A leucine ends the chain of the target, a 4a-hydroxytetrahydrobiopterin dehydratase from Spirochaetota, and offers an exposed hydrophobic side chain just past the last helix. An antibody Fv was modelled against this leucine, the nearby helices and strands, and the N-terminal segment. All structures and all shifts in binding described here were computed, and none was checked by measurement.

Target: MKENNLSTKTCKPCEGTEKPLGKIEVTNFFNSLEGWVLTNEETLLYREYKMKNFMEAIDFINMIAKIAEEQGHHPDLHLINYKFLKIELSTHTIGGLSQNDFIMAAKINEIL

Starting Fv: VH: EVQLVQSGAEVKKPGASVKVSCKASGYTTDDFGIHWVRQAPGQGLEWMGRIQFDSGDTNYAQKFQGRVTMTRDTSISTAYMELSRLRSDDTAVYYCARAMLAYWGQGTLVTVSS VL: QSVLTQPPSVSEAPRQRVTISCSGSSSLGGDGSRHWYQQLPGKAPKLLIYYNNNRSAGVSDRFSGSKSGTSASLAISGLQSEDEADYYCAAHTYDDNARVFGGGTKLTVL

In silico complex, binder last:
Amino acid sequence: MKENNLSTKTCKPCEGTEKPLGKIEVTNFFNSLEGWVLTNEETLLYREYKMKNFMEAIDFINMIAKIAEEQGHHPDLHLINYKFLKIELSTHTIGGLSQNDFIMAAKINEIL
Amino acid sequence: EVQLVQSGAEVKKPGASVKVSCKASGYTTDDFGIHWVRQAPGQGLEWMGRIQFDSGDTNYAQKFQGRVTMTRDTSISTAYMELSRLRSDDTAVYYCARAMLAYWGQGTLVTVSS
Amino acid sequence: QSVLTQPPSVSEAPRQRVTISCSGSSSLGGDGSRHWYQQLPGKAPKLLIYYNNNRSAGVSDRFSGSKSGTSASLAISGLQSEDEADYYCAAHTYDDNARVFGGGTKLTVL
Repeated sequence: MKENNLSTKTCKPCEGTEKPLGKIEVTNFFNSLEGWVLTNEETLLYREYKMKNFMEAIDFINMIAKIAEEQGHHPDLHLINYKFLKIELSTHTIGGLSQNDFIMAAKINEIL
Repeated sequence: EVQLVQSGAEVKKPGASVKVSCKASGYTTDDFGIHWVRQAPGQGLEWMGRIQFDSGDTNYAQKFQGRVTMTRDTSISTAYMELSRLRSDDTAVYYCARAMLAYWGQGTLVTVSS
Repeated sequence: QSVLTQPPSVSEAPRQRVTISCSGSSSLGGDGSRHWYQQLPGKAPKLLIYYNNNRSAGVSDRFSGSKSGTSASLAISGLQSEDEADYYCAAHTYDDNARVFGGGTKLTVL
């Protein structure tokens, strides 16, 4: 069985002319992505983690942060009640999802 | 504080099977992947495959297709790797690992000898 | 036929700098990102570097990674005797989502 591994791809800067991914593209990328939820009429990806403890959550966030800085594409990170982390991805400049959102989600999946 | 604890060493004869367990310490999440990597004496690391703990979905290295089975029991947070039709060159330390292979179990020596 | 090729060994004097190379085959696909592991004698491997140049938590800044084209390098500065270990480069494959390791490099600090 052959799987496309989006975590091996590099995010590309938005050029101001990009449009959100169409429904077929979103479906194809989402089907190769484990553990994420597609919501807000296919404009937002999110994933929730219940971490072991606060320091494990912080270490995970720091790994995400380093990848996000290198890739130039940043998730929203919500750490509440010291160990519950919600990660959200979207591309605000286009009002929807880009391939970068799925690339980042795949890279984040590889961390844990 | 150990996150992955593996079952003890095993001695097997050629043609037998071995099943190694890997218990994830704690109960913090079930949406992670467990990888299995082996290392023969004096040799390098060899990836065998991965199981996604929550779905049970597997991805096996081509070399081990047909001989390896990876399973898990979510009620006890334990992953298993079973390797069948053992031969002497399967003698190795078998590791489980998670989190981009950042967290590793202690390893399980499996010796296959006549 | 190795997808990732490393020298079998390298050596260098204490307090000096050493570089370990890792050449990759085009069969990897994707961007060819490299990850690096240290294995001390008798121990399980430890993640040092992920996605070419990101240090894992608790890893000294004496360790750094880089990549140019299909070739990647792990550099260790200020060598210490505790750095004597086997070092593995690794990559994730695009088409089948597998993991591959290089053959490993034994570092000796003379």

Residues are numbered sequentially along each chain, not by an antibody scheme. Each design was built on the best one so far, the incumbent, and compared with it.

## Design 1

The changes were light-chain L28I/Y94S. L28 had no stable contact, while Y94, in CDR-L3, lay against target N4, N5 and K9 and shared a backbone hydrogen bond with N5. Probably, the pair left the binder holding the target far less tightly. No reliable pose emerged, but serine plausibly could not replace the ring's broad surface.

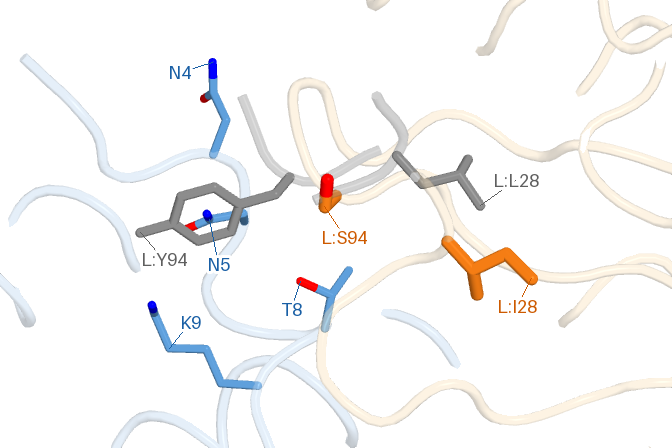
Light-chain Y94S/L28I near target N4, N5, T8 and K9, with old side chains gray, new ones orange and target residues blue. Throughout, dashed lines are the polar contacts of just the one model drawn; a bond that most other predictions lack is treated as absent in the text.

## Design 2

Heavy-chain T28S accompanied light-chain D31E/Y94A. T28 had no steady partner, and Y94 covered target N4, N5 and K9. D31 rested on target T8 and K9, hydrogen-bonded to T10 and the T8 backbone, and formed a salt bridge with K107. For predicted binding, the set was very harmful. The pose was uncertain, and either light-chain change could have loosened the grip on the N-terminal segment.

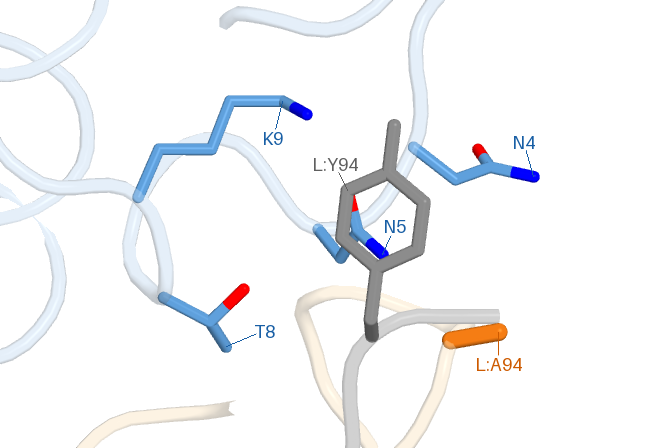
Light-chain Y94A beside target N4, N5, T8 and K9.

## Design 3

Heavy-chain T29Q joined light-chain Y50W/Y94N. T29 grazed target K50, the framework residue Y50 sat on helical target M63, K66 and I67, and Y94 lay along N4, N5 and K9. The effect on binding was a probable severe impairment. Without a dependable pose, crowding by tryptophan and loss of the ring at 94 both remained possible causes.

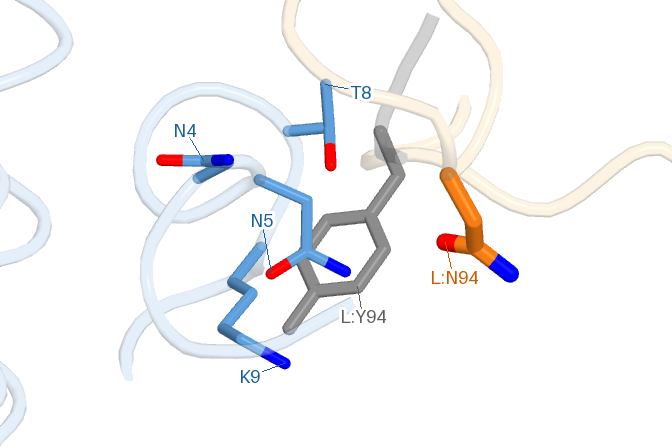
Light-chain Y94N with target N4, N5, T8 and K9.

## Design 4

Heavy-chain Y27W/T28D altered two CDR-H1 residues with no lasting target contact. Against the incumbent, predicted binding came out worse. The complex could not be placed with confidence, and the old contacts did not explain the loss. Aspartate may have been unwelcome near target E56.

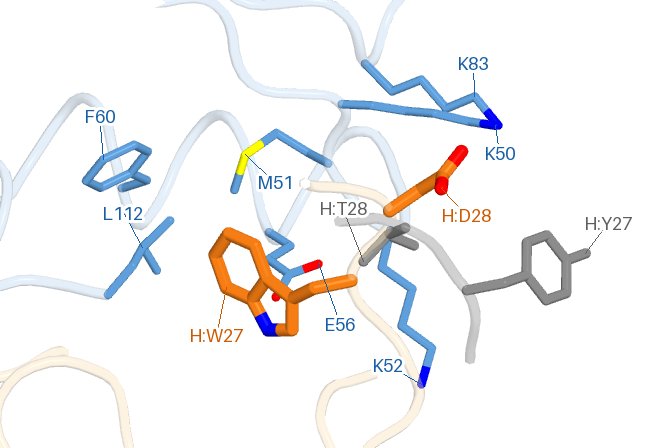
Heavy-chain Y27W/T28D laid onto the earlier design's pose, near target K50, M51, K52 and E56.

## Design 5

Heavy-chain Y27I/A99R came with light-chain T93I. Y27 had no regular partner, A99 in CDR-H3 nestled against target L112, and T93 made a backbone hydrogen bond to target N5. These changes probably weakened binding. The pose was unresolved, though a long, charged arginine may have fitted poorly where alanine had met leucine.

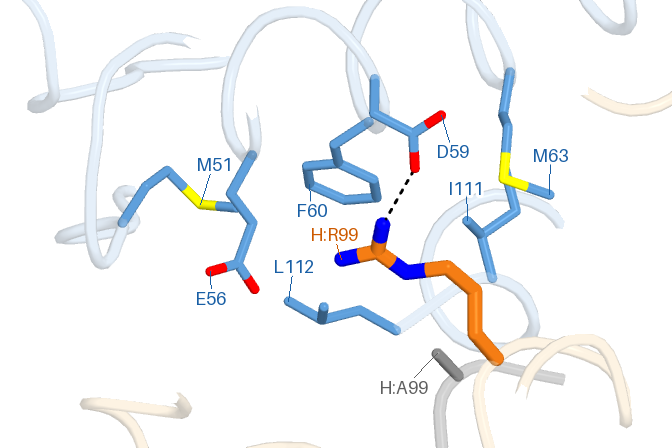
Heavy-chain A99R among target E56, F60, M63, I111 and L112.

## Design 6

The changes were heavy-chain D31N/A99G/M100L. D31 formed a salt bridge with target R47 and touched Y49, while A99 met target L112. M100 lay on target E110 and I111, with a backbone hydrogen bond to E110. For binding, the combination was predicted to be beneficial, and it became the incumbent.

N31 kept Y49 but gave up the salt bridge, and L100 preserved methionine's contacts. G99 only brushed the target's last residues, while heavy-chain R98 now pressed on L112. Glycine may have let the loop settle around the terminus, although no change was tested alone.

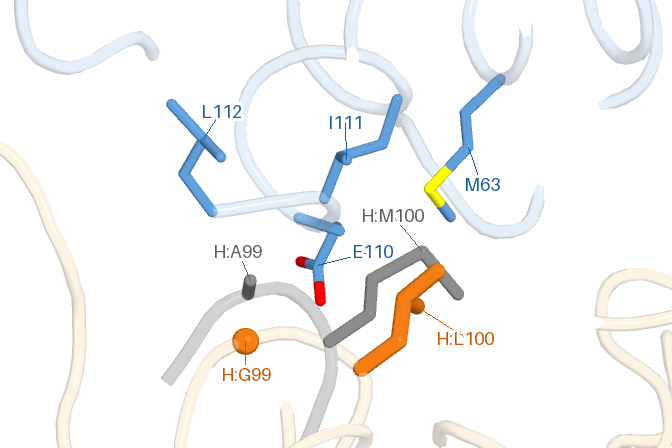
Heavy-chain M100L/A99G beside target M63, E110, I111 and L112.

## Design 7

Heavy-chain N31M was combined with light-chain Y94P/R99K. N31 touched target Y49, Y94 covered N4, N5 and K9, and R99 paired with target E110. The result was a probable large impairment of binding.

M31 added contact with target R47, and K99 kept the salt bridge. P94, however, reached only N5. Light-chain N97 lost target N5 and light-chain D31 lost its bond to T10, despite new contacts from light-chain N52 and H92. Proline likely disturbed the fit around the N-terminal segment.

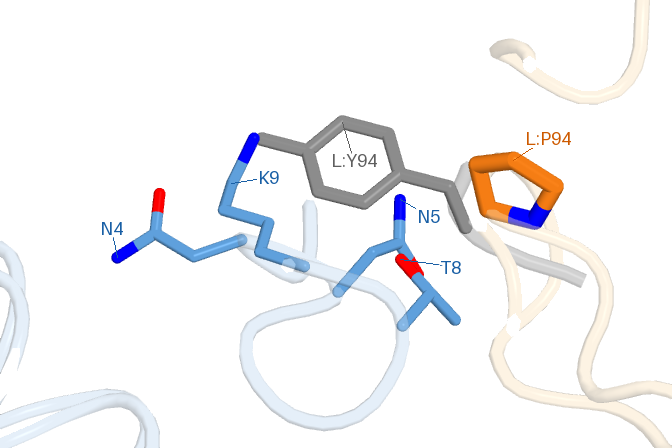
Light-chain Y94P next to target N4, N5, T8 and K9.

## Design 8

Light-chain N54D/Y94S/N97K changed one residue resting on target K66 and two that held target N5, Y94 through its backbone and N97 by hydrogen bonding and packing. Predicted binding fell far below the incumbent's. No trustworthy pose was found. Replacing two partners of N5 may have been costly, as may putting an acid near target E70.

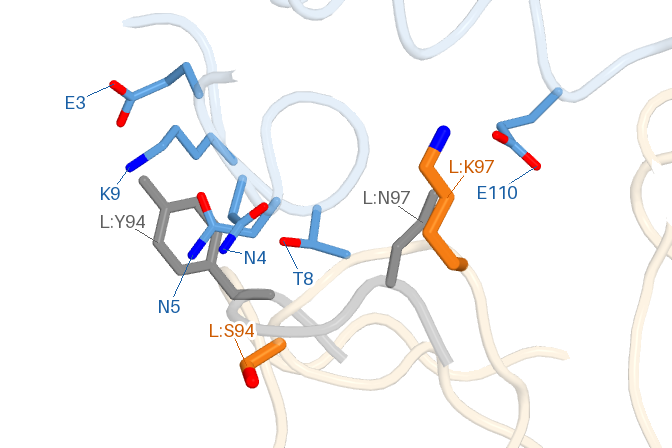
Light-chain Y94S/N97K near target E3, N4, N5, T8 and K9.

## Design 9

Heavy-chain R50F/L100I accompanied light-chain N54Q. R50 had no steady contact, L100 lay on target E110 and I111 with a backbone bond to E110, and N54 touched target K66. Probably, this left the binder attached much less tightly. The pose was too uncertain to assign a cause. Isoleucine branches closer to the backbone than methionine or leucine, which could have strained that bond.

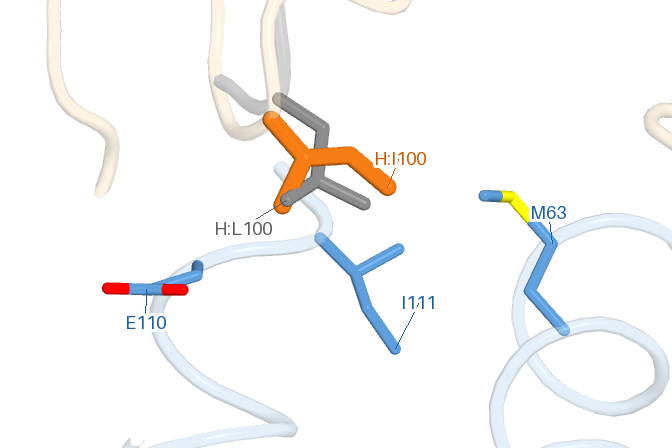
Heavy-chain L100I beside target M63, E110 and I111.

## Design 10

Heavy-chain G99L joined light-chain Y94I/D96E. G99 skimmed target E110, I111 and L112, Y94 rested on N4, N5 and K9, and D96 had no consistent partner. For binding, the set was predicted to be highly damaging. No clear pose emerged. Leucine may have crowded the C-terminus, and isoleucine lacked tyrosine's flat, partly polar surface.

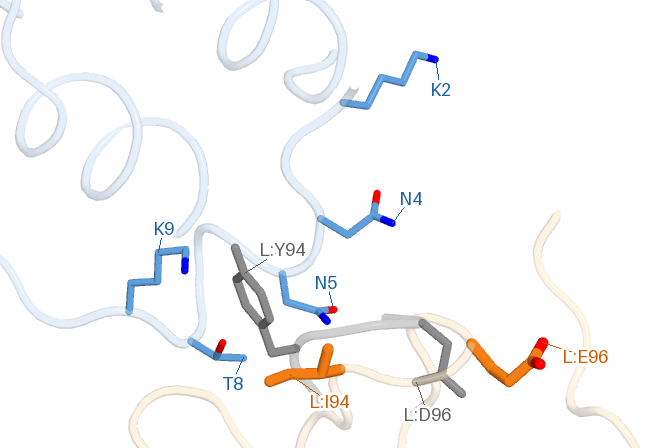
Light-chain Y94I/D96E near target K2, N4, N5 and K9.

## Design 11

The changes were light-chain D31E/D96T. D31 lay on target T8 and hydrogen-bonded to its backbone and to T10, whereas D96 had no steady contact. The effect on binding was a probable major impairment.

T96 also stayed clear of the target, but E31 merely grazed T8 and T10. Light-chain Y94 and N97 lost hydrogen bonds to target N5, although light-chain H92 and Y50 gained contacts. Glutamate preserved the charge, so its extra length probably upset a closely spaced network.

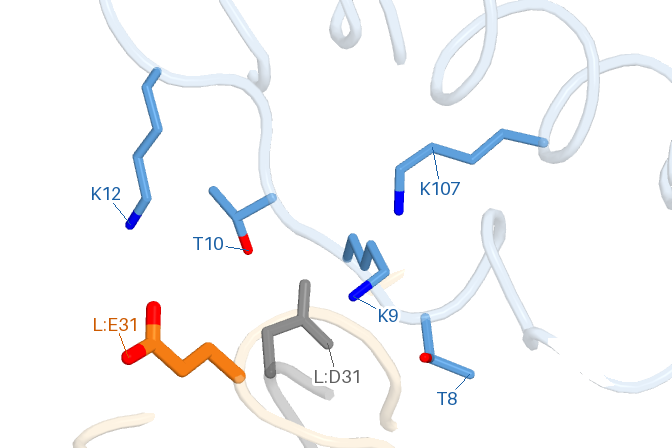
Light-chain D31E with target T8, K9, T10 and K107.

## Design 12

Heavy-chain T28S/D57K came with light-chain N53K. T28 brushed target K50, M51 and K52, D57 sat near the like-charged target E34, and N53 just reached target E70. Predicted binding was better than the incumbent's, and all three changes were carried forward.

S28 hydrogen-bonded to target E56, K57 formed a salt bridge with E3, and K53 lay against E70. Contacts from heavy-chain Q52 and light-chain Y51 were lost. Trading repulsion for attraction on an acidic surface was a plausible reason for the gain, though the contributions were not separated.

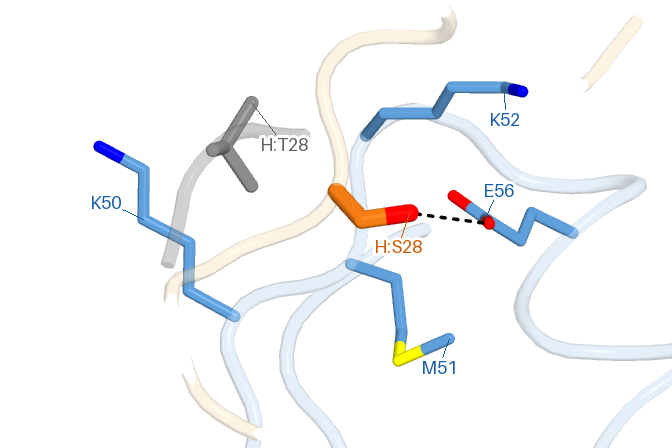
Heavy-chain T28S near target K50, M51, K52 and E56.

## Design 13

Heavy-chain F32Y joined light-chain D31E/N54F. F32 rested on target L112, D31 hydrogen-bonded to target T8 and T10, and N54 now hydrogen-bonded to target E70. The changes probably loosened binding.

Y32 scarcely reached L112, and E31 lost its hydrogen bonds. F54 spread over target K66, I67 and E70, but the bond to E70 vanished, as did light-chain R55's backbone bond to K66. New heavy-chain contacts, including a salt bridge from D54 to target R47, apparently did not compensate.

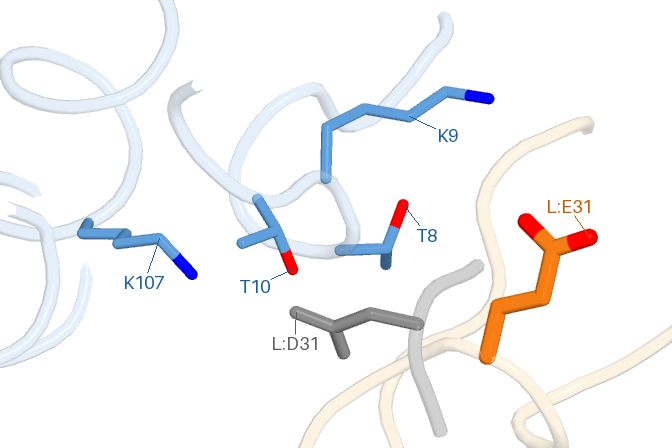
Light-chain D31E beside target T8, K9, T10 and K107.

## Design 14

Heavy-chain G33Y was paired with light-chain Y94G. G33 shared a backbone hydrogen bond with target L112, while Y94 covered N4, N5 and K9 and hydrogen-bonded to N4 and N5. For predicted binding, the pair was harmful.

Y33 bonded to target E34 instead of L112, and heavy-chain R50 gained a salt bridge with E110. G94 retained only a backbone bond to target N5, and light-chain N97 lost its bond there. Removing the ring at 94 likely outweighed the gains.

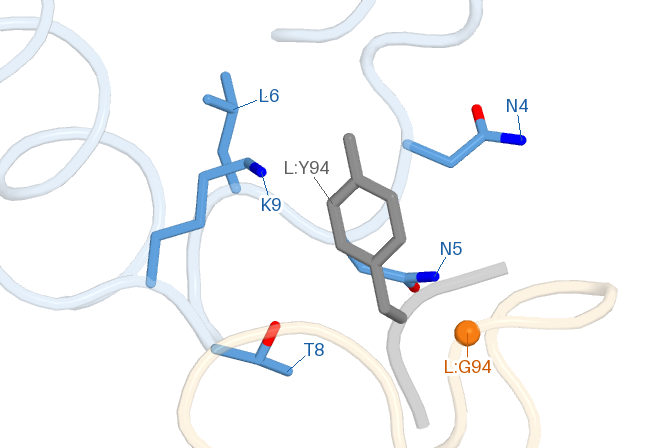
Light-chain Y94G next to target N4, N5, L6, T8 and K9.

## Design 15

Light-chain D31E/N54F was tried with heavy-chain F32 intact. D31 again began with hydrogen bonds to target T8 and T10, and N54 with one to target E70. The outcome was a probable impairment of binding.

As in design 13, E31 made only glancing contact, F54 exchanged a hydrogen bond for packing, and light-chain R55 lost its bond to target K66. The pair thus sufficed for a predicted loss without F32Y, perhaps because short polar side chains fitted these sites better.

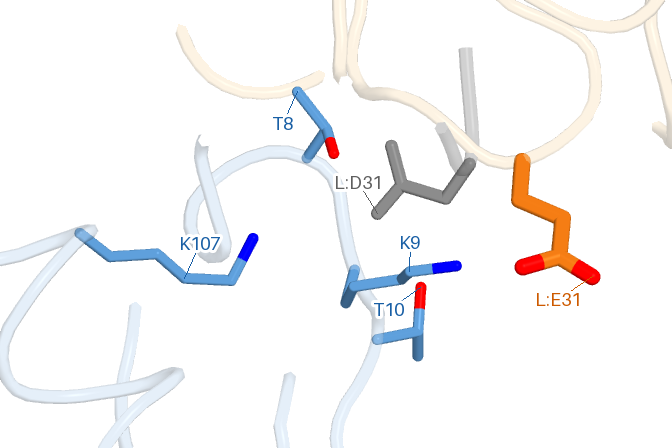
Light-chain D31E near target T8, K9, T10 and K107.

## Design 16

Heavy-chain F32V/G33Y changed two neighbors at target L112, where F32 supplied packing and G33 a backbone hydrogen bond. Predicted binding surpassed the incumbent's, and both changes were kept.

V32 still touched L112, and Y33 preserved the backbone bond while adding a hydrogen bond to target E34. Heavy-chain N31 bonded to target R47 and heavy-chain R50 paired with E110, though S28 lost a bond to E56. Valine may have made room for tyrosine, but this design also differed from design 14 in retaining light-chain Y94.

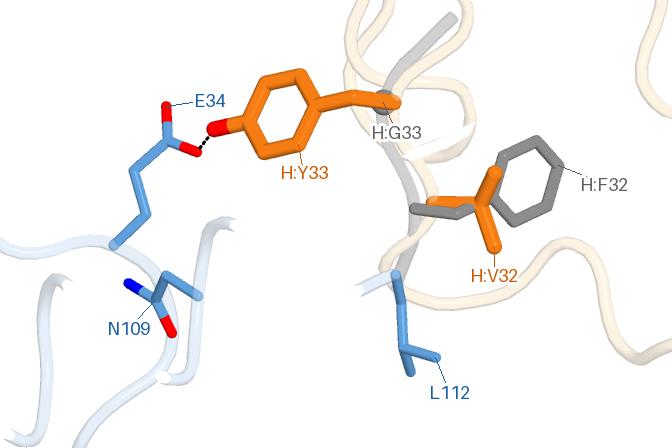
Heavy-chain G33Y/F32V beside target E34, N109 and L112.

## What the predictions favor

Design 16 was the best overall, with a confidently modelled interface and far better predicted binding than the start. It carried heavy-chain T28S/D31N/F32V/G33Y/D57K/A99G/M100L and light-chain N53K.

Final Fv: VH: EVQLVQSGAEVKKPGASVKVSCKASGYSTDNVYIHWVRQAPGQGLEWMGRIQFDSGKTNYAQKFQGRVTMTRDTSISTAYMELSRLRSDDTAVYYCARGLLAYWGQGTLVTVSS VL: QSVLTQPPSVSEAPRQRVTISCSGSSSLGGDGSRHWYQQLPGKAPKLLIYYNKNRSAGVSDRFSGSKSGTSASLAISGLQSEDEADYYCAAHTYDDNARVFGGGTKLTVL

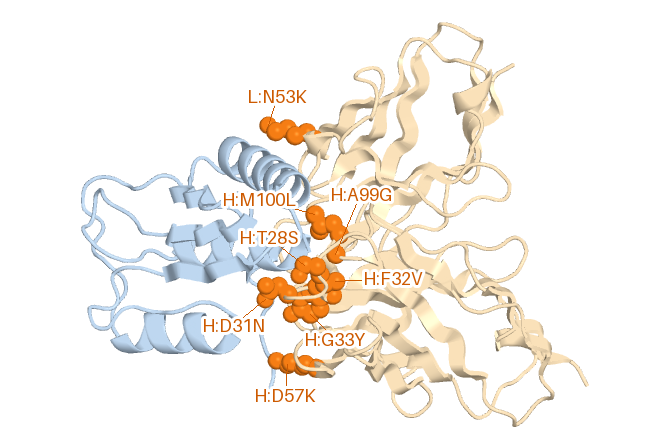
The whole final complex, with the target pale blue, the binder pale orange and side chains that differ from the start as orange spheres.

At the target's C-terminus, the predictions favored backbone hydrogen bonds from heavy-chain Y33 to L112 and from L100 to E110, with hydrophobic packing from V32 and L100. Designs with a small residue at heavy-chain 99 fared better than those with arginine or leucine.

Acidic target residues suited basic or hydrogen-bonding partners. Heavy-chain K57 met E3 and E34, heavy-chain R98 met E56, and heavy-chain R50 and light-chain R99 met E110. Light-chain K53 and N54 met E70, while light-chain Y50 and Y51 covered the helical surface around I67.

At the N-terminal segment, the predictions favored keeping tyrosine at light-chain 94 and the short aspartate at light-chain 31, with N97 supporting target N5. Every design that replaced Y94 or lengthened D31 lost predicted binding. Those changes always came with others, but their consistent pattern made them the clearest ones to avoid.